# Refining a minibinder against a response regulatory domain

The target is a response regulatory domain-containing protein from Bacteroidota, possibly just one domain of it. All structures and binding effects described here are computed predictions, with no experimental measurements behind them.

Target sequence: MNEPTIAKFENVMIIDDNVIDLYIASRMITKNNFGNNVLTYSKAQDALDYLKDNQDNEAVLPQIIFVDIYMPIMSGFEFLTSYNALPEKLKNYCHVYVISSTIDDYDIIRASTDVNIISFQVKPITKDFLDKIKQH

Starting design: MTFSEGLELLYGDYLDDSELALIQKFYDENLDKYGKDDYTPEQVREIVDAALLAIAKDPSVPAGPLSMLREIIAKNPDNQ

The predicted pose of the binder on its target:
């Protein structure tokens, strides 16, 4: 064995109202050493509160955020609206990927115009998708 | 596709053999409800969702294979 199993990112966040989808994504992330700690949130507001409460502590902030579009109460796009209002230091550290169970041209266009979204991905999160994400 | 084929196709890269075996056992025990010969991928996903939720909540099932799912459910209790 050439190297110890060190995850690509220390902290990865997943926001999805479906706990089974949280589990499946978490299993893909840990199985492929993509994230050492996986922060799971079924409510977008709770994830937003975590980011706000820890905005000055990079050791516990996620470097990668996967956010589902279709969630009750606060959608992924509504999460992004509130996220975009957060301090630039936080937004320069965190990298947001929007995920969806379906491809809708309006949602793809909306996601592509948000400067804080790196890309749009159709569920499920795959090993090939994770492999393409750069650490820098 | 059969349920077993769909389970392996859709979840074989995500879950290990012990998790897949628990889901298959749930399906096999509920054939009066699910006993079709042919499923779409969406129908397989619906059954797997139901299976994982039921198995995770069953205290008689050992924690080991599904410990991460049980932790996620405990952390997010409002998503019953």
């Amino acid at each position: 064995m050439n190297e110890p199993t060190i995850a690509k990112f220390e902290n990865v966040m997943i926001i999805d109202d479906n706990v089974i989808d949280l589990y499946i994504a978490s299993r893909m992330i840990t199985k492929n050493n993509f994230g050492n700690n996986v922060l799971t949130y079924s409510k977008a507001q709770d994830a937003l509160d975590y980011l706000k409460d820890n905005q000055d502590n990079e050791a516990v902030l996620p470097q990668i955020i996967f956010v589902d579009i279709y969630m009750p109460i606060m959608s992924g796009f509504e999460f992004l609206t509130s996220y975009n209002a957060l301090p630039e230091k936080l937004k320069n550290y965190c990298h947001v990927y929007v995920i969806s169970s379906t491809i809708d041209d309006y949602d793809i266009i909306r996601a592509s115009t948000d400067v804080n979204i790196i890309s749009f991905q159709v569920k499920p999160i795959t090993k090939d998708f994770l492999d393409k994400i750069k650490q820098h | 596709m059969t349920f077993s084929e769909g389970l392996e196709l859709l979840y074989g890269d995500y879950l290990d053999d012990s998790e897949l075996a628990l889901i298959q056992k749930f399906y096999d025990e509920n054939l009066d409800k699910y006993g079709k010969d042919d499923y779409t991928p969406e129908q397989v996903r619906e059954i797997v969702d139901a299976a994982l939720l039921a198995i995770a909540k069953d205290p008689s099932v050992p924690a080991g294979p599904l410990s991460m799912l049980r932790e996620i459910i405990a952390k997010n209790p409002d998503n019953q």

The 80-residue binder sits against a target helix spanning V19 to K31. Binder L52, L53, M68, L69, I72 and I73 form a nonpolar surface that covers target V19, I20 and Y23. On one side, binder Y14 and L15 meet target I24, while binder D16 and E19 pair with target R27. On the other, the binder's tail makes polar contacts around target S42 and K43. Each trial alters the working design, meaning the best one so far.

## Trial 1

The swaps are L to D at position 15, a loop residue touching target Y23 and I24, and L to W at position 69, a helix residue touching target I20 and Y23. The variant scores far below the starting design. W69 adds target V19, but D15 makes no steady contact, and binder Y14 loses its hydrogen bond to target I125. A charge beside this nonpolar patch may unsettle the loop.

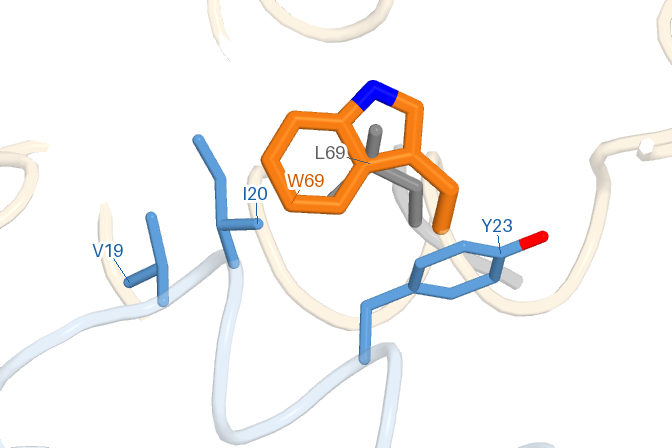
L to W at position 69 near target V19, I20 and Y23, with the old side chain gray, the new one orange and target residues blue. Throughout, dashed lines are the polar contacts of just the one model drawn; the discussion ignores those that don't recur across predictions.

## Trial 2

Binder E19 hydrogen-bonds to target Y23 and forms a salt bridge with target R27; binder L52 rests against target I20 and Y23. With E to Y at position 19 and L to M at position 52, the predicted effect is strongly negative. M52 keeps both partners, whereas Y19 only leans on target Y23, making the lost polar bonds the likelier cause.

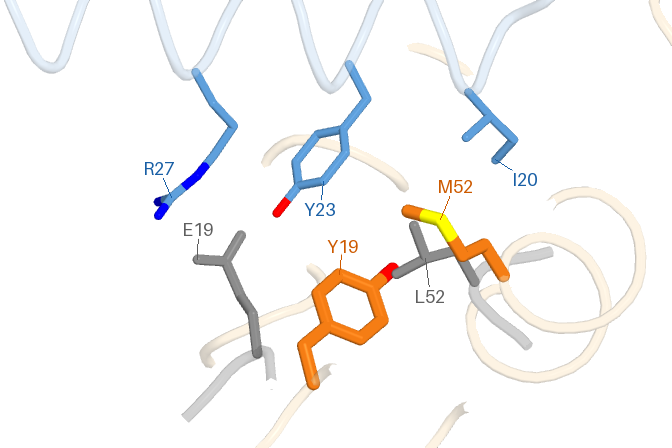
E to Y at position 19 and L to M at position 52, with target I20, Y23 and R27.

## Trial 3

Next come L to Y at position 15, beside target Y23 and I24, and E to F at position 19, the partner of target Y23 and R27. The design ranks much lower. Both rings reach target Y23, but binder Y15 trades target I24 for R27, and both salt bridges to that arginine vanish. Aromatic contact seems a poor substitute for charge pairing.

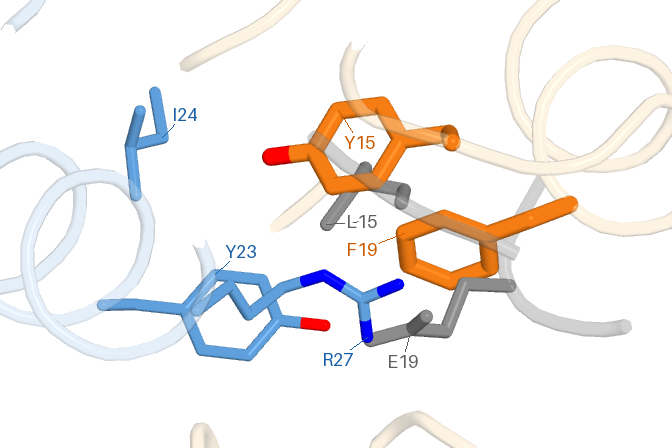
L to Y at position 15 and E to F at position 19, with target Y23, I24 and R27.

## Trial 4

E to Q at position 19 neutralizes the acid facing target R27, and L to S at position 69 shrinks the side chain covering target I20 and Y23. The pair is predicted to be severely damaging. No reliable binding arrangement emerges, perhaps because a charge pair and a nonpolar contact are removed together.

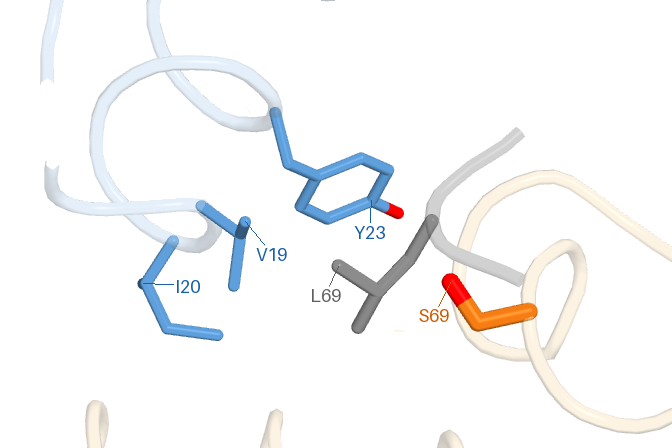
L to S at position 69, overlaid on the earlier pose, with target V19, I20 and Y23.

## Trial 5

This trial combines E to W at position 19, opposite target Y23 and R27, with N to Q at position 76, which hydrogen-bonds to target S42. The variant is far less likely to bind, by the model. Its placement is too uncertain for contacts to explain why, though tryptophan cannot form a salt bridge.

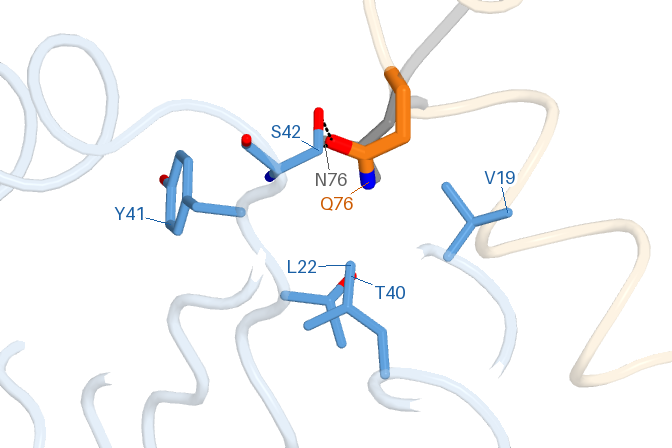
N to Q at position 76, with target V19, L22, T40, Y41 and S42.

## Trial 6

Binder K75 hydrogen-bonds to the backbone of target T40; binder N79 does so with target D17 and also touches target V19. K to Q at position 75 and N to F at position 79 are predicted to be tolerated, ranking about level, and are not kept. Q75 only grazes target T40 and F79 finds no lasting partner, suggesting that these edge contacts are dispensable.

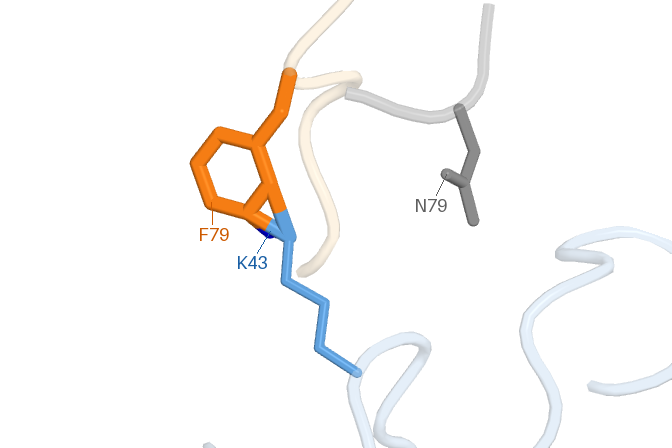
N to F at position 79 near target K43, with the old binder overlaid on the new pose.

## Trial 7

The swaps are D to L at position 13, which has a backbone hydrogen bond with target K31, and I to F at position 72, nestled among target V19, L22, Y23 and T40. The result scores below the working design. F72 adds target S26, but binder M68 loses it, and the bond to target K31 disappears. The ring may displace its neighbors.

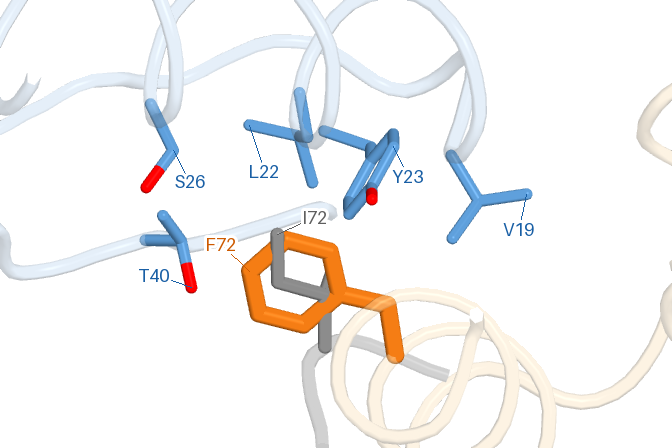
I to F at position 72, with target V19, L22, Y23, S26 and T40.

## Trial 8

D to E at position 16 lengthens an acid paired with target R27, while L to D at position 52 puts a charge against target I20 and Y23. The predicted effect is sharply negative. The model settles on no dependable pose, plausibly because burying aspartate against a nonpolar surface is costly.

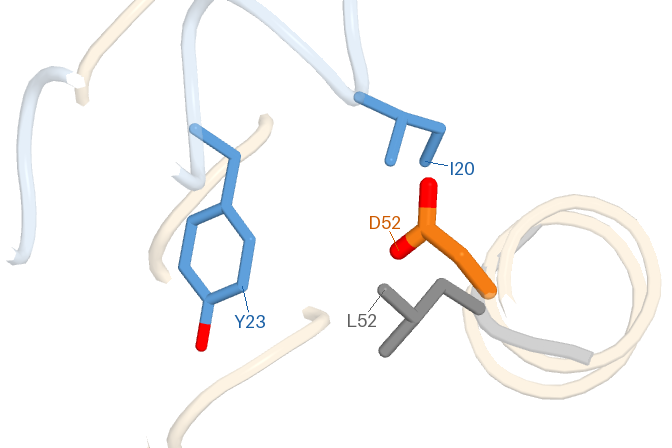
L to D at position 52, overlaid on the earlier pose, with target I20 and Y23.

## Trial 9

M to P at position 1 and R to K at position 45 replace residues with no steady target contact. The variant ranks higher and becomes the working design, carrying both swaps forward. P1 still has no partner, but K45, in the binder's third helix, forms a salt bridge with target D21. That is the likelier source of the gain, although neither swap is tested alone.

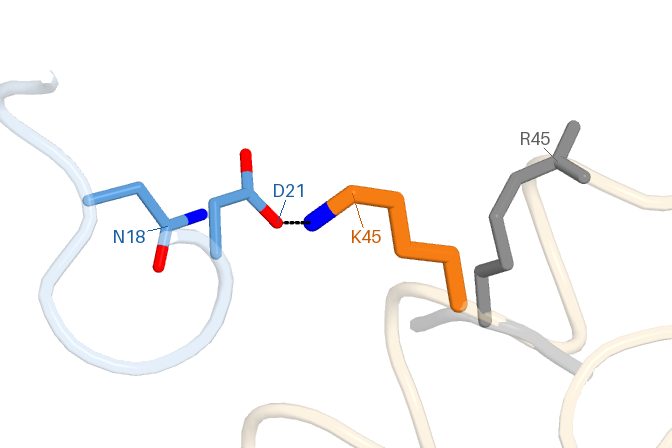
R to K at position 45, with target N18 and D21.

## Trial 10

L to T at position 15 alters the contact with target Y23 and I24, and Q to E at position 80 changes a residue brushing target K43. The design is less likely to bind, by the model. E80 finds no partner, T15 merely skims target R27 and K31, and binder Y14 loses target I125. Threonine may be too small and polar to anchor the loop.

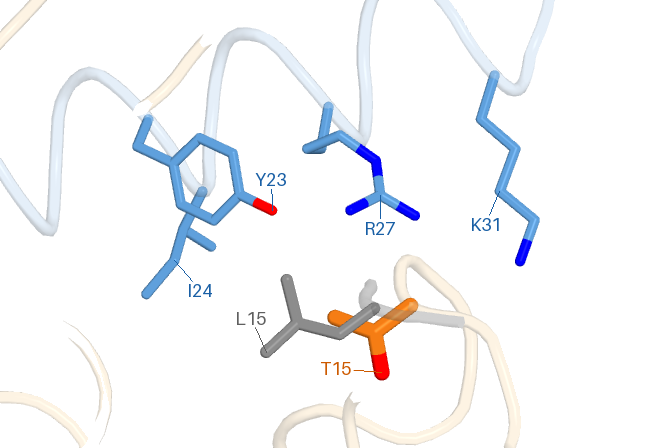
L to T at position 15, with target Y23, I24, R27 and K31.

## Trial 11

Binder K45 pairs with target D21, and binder L53 lies against target I20. After K to M at position 45 and L to V at position 53, the variant scores far below the working design. V53 still reaches target I20, but uncharged M45 has no steady contact, pointing to the lost salt bridge.

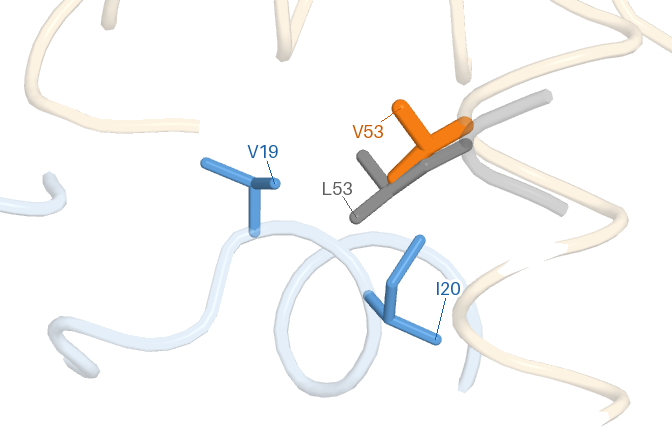
L to V at position 53, with target V19 and I20.

## Trial 12

E to F at position 19, facing target Y23 and R27, returns alongside I to L at position 72, which meets target V19, L22, Y23 and T40. These swaps are predicted to be very damaging. F19 touches target Y23 without the polar bonds, and L72 misses target V19. Either loss could contribute.

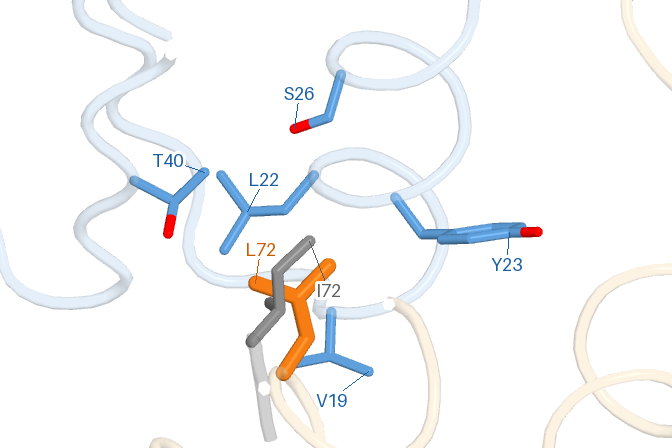
I to L at position 72, with target V19, L22, Y23, S26 and T40.

## Trial 13

E to D at position 19 shortens the acid bonded to target Y23 and R27. N to L at position 76 replaces an amide now hydrogen-bonded to target T40 and S42. The variant ranks far lower. L76 exchanges those bonds for contact with target V19, while binder D19 keeps target Y23 but loses the salt bridge. Reach appears to matter as well as charge.

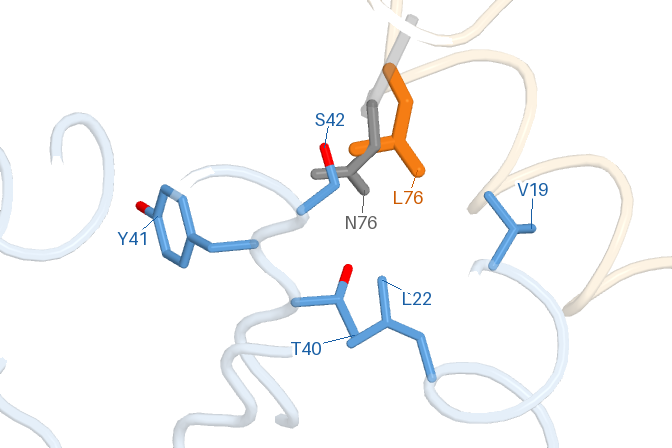
N to L at position 76, with target V19, L22, T40, Y41 and S42.

## Trial 14

Here E to Y at position 19, opposite target Y23 and R27, accompanies Q to S at position 80, which lightly touches target K43. The predicted effect is negative. S80 has no steady contact and Y19 hardly meets target Y23. Since the glutamine did little, losing the glutamate probably matters more.

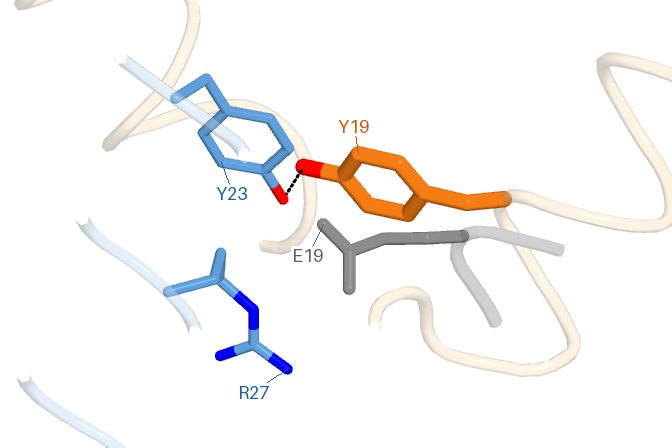
E to Y at position 19, with target Y23 and R27.

## Trial 15

K to R at position 45 restores the original residue in place of the lysine paired with target D21, and L to F at position 69 enlarges the side chain over target I20 and Y23. The design scores below the working design. F69 gains target V19, but R45 forms no salt bridge despite its charge. Lysine's geometry may fit better.

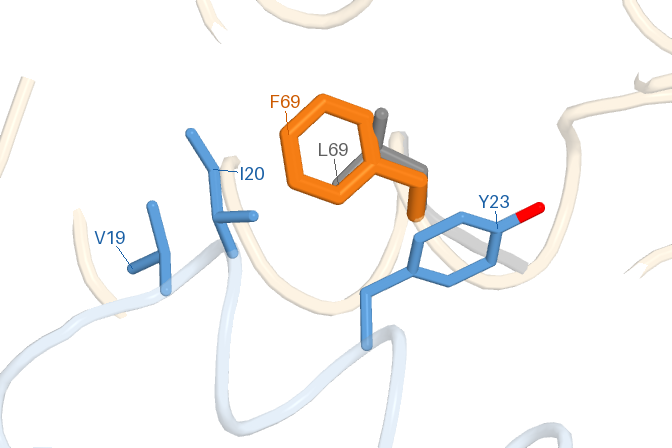
L to F at position 69, with target V19, I20 and Y23.

## Trial 16

The swaps are I to M at position 72, amid target V19, L22, Y23 and T40, and P to I at position 77, at the fringe of target K43. By the model, this variant is less likely to bind. I77 makes no steady contact, and M72 loses target V19, as leucine did. Isoleucine's branched shape may suit this spot.

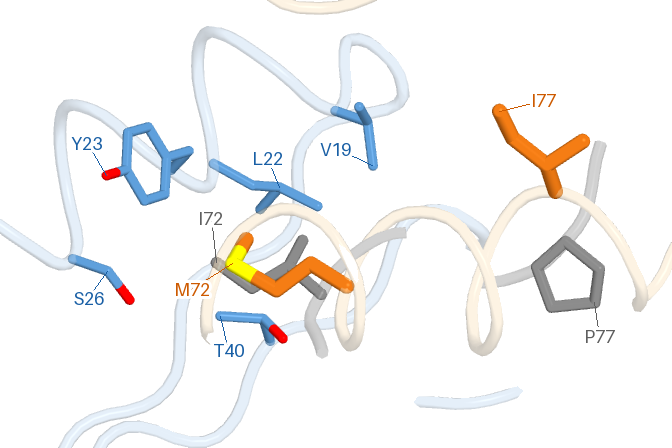
I to M at position 72 and P to I at position 77, with target V19, L22, Y23, S26 and T40.

## Trial 17

Binder Y14 lies against target I24, M28 and P124 and hydrogen-bonds to the backbone of target I125; binder Q80 just reaches target K43. With Y to D at position 14 and Q to W at position 80, the design ranks much lower. The binder docks differently, with D14 beside target V19 and W80 on target Y23, I24, R27 and M28. Tryptophan may be claiming the patch that tyrosine vacates.

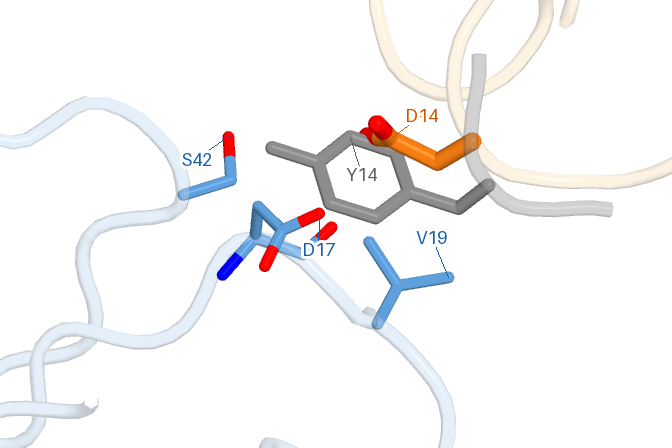
Y to D at position 14 near target D17, V19 and S42, with the old binder overlaid on the new pose.

## Trial 18

G to K at position 12 changes a loop residue grazing target K31. P to D at position 65 changes one that touches target R27 and has a backbone hydrogen bond with target Y23. The pair is predicted to be advantageous, and both swaps are kept. K12 remains peripheral, D65 retains the backbone bond, and binder K75 and N79 gain hydrogen bonds to target T40 and S42, respectively. The swapped residues' own contacts do not explain the improvement.

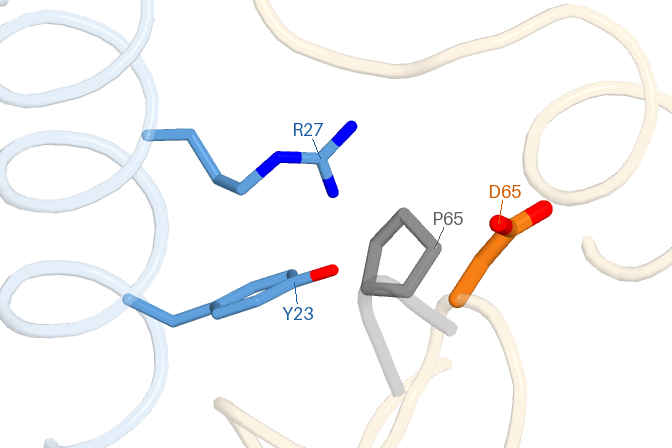
P to D at position 65, with target Y23 and R27.

## The resulting design

The best design overall comes from trial 18 and carries P1, K12, K45 and D65. It ranks far higher than the start, with a confidently predicted interface.

Final design: PTFSEGLELLYKDYLDDSELALIQKFYDENLDKYGKDDYTPEQVKEIVDAALLAIAKDPSVPAGDLSMLREIIAKNPDNQ

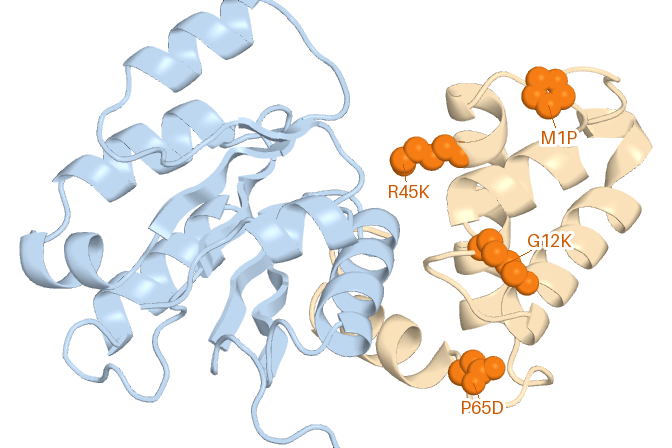
The final complex, with the target pale blue, the binder pale orange and side chains that differ from the start as orange spheres.

## What this target wants

Because swaps come in pairs, preferences at single positions are inferences. The predictions favor a nonpolar center over target V19, I20 and Y23, with leucines at binder positions 52, 53 and 69 and isoleucine at 72. Binder Y14 and L15 extend this cover to target I24, with the tyrosine also bonding to target I125.

Around that center, they favor glutamate at binder position 19 for target Y23 and R27, lysine at 45 for target D21, and asparagine at 76 for target S42. Binder positions 75 and 79 appear more forgiving.

The predictions argue against replacing binder E19, placing acids or small polar side chains on the nonpolar patches, and crowding binder positions 69 and 72 with aromatic rings.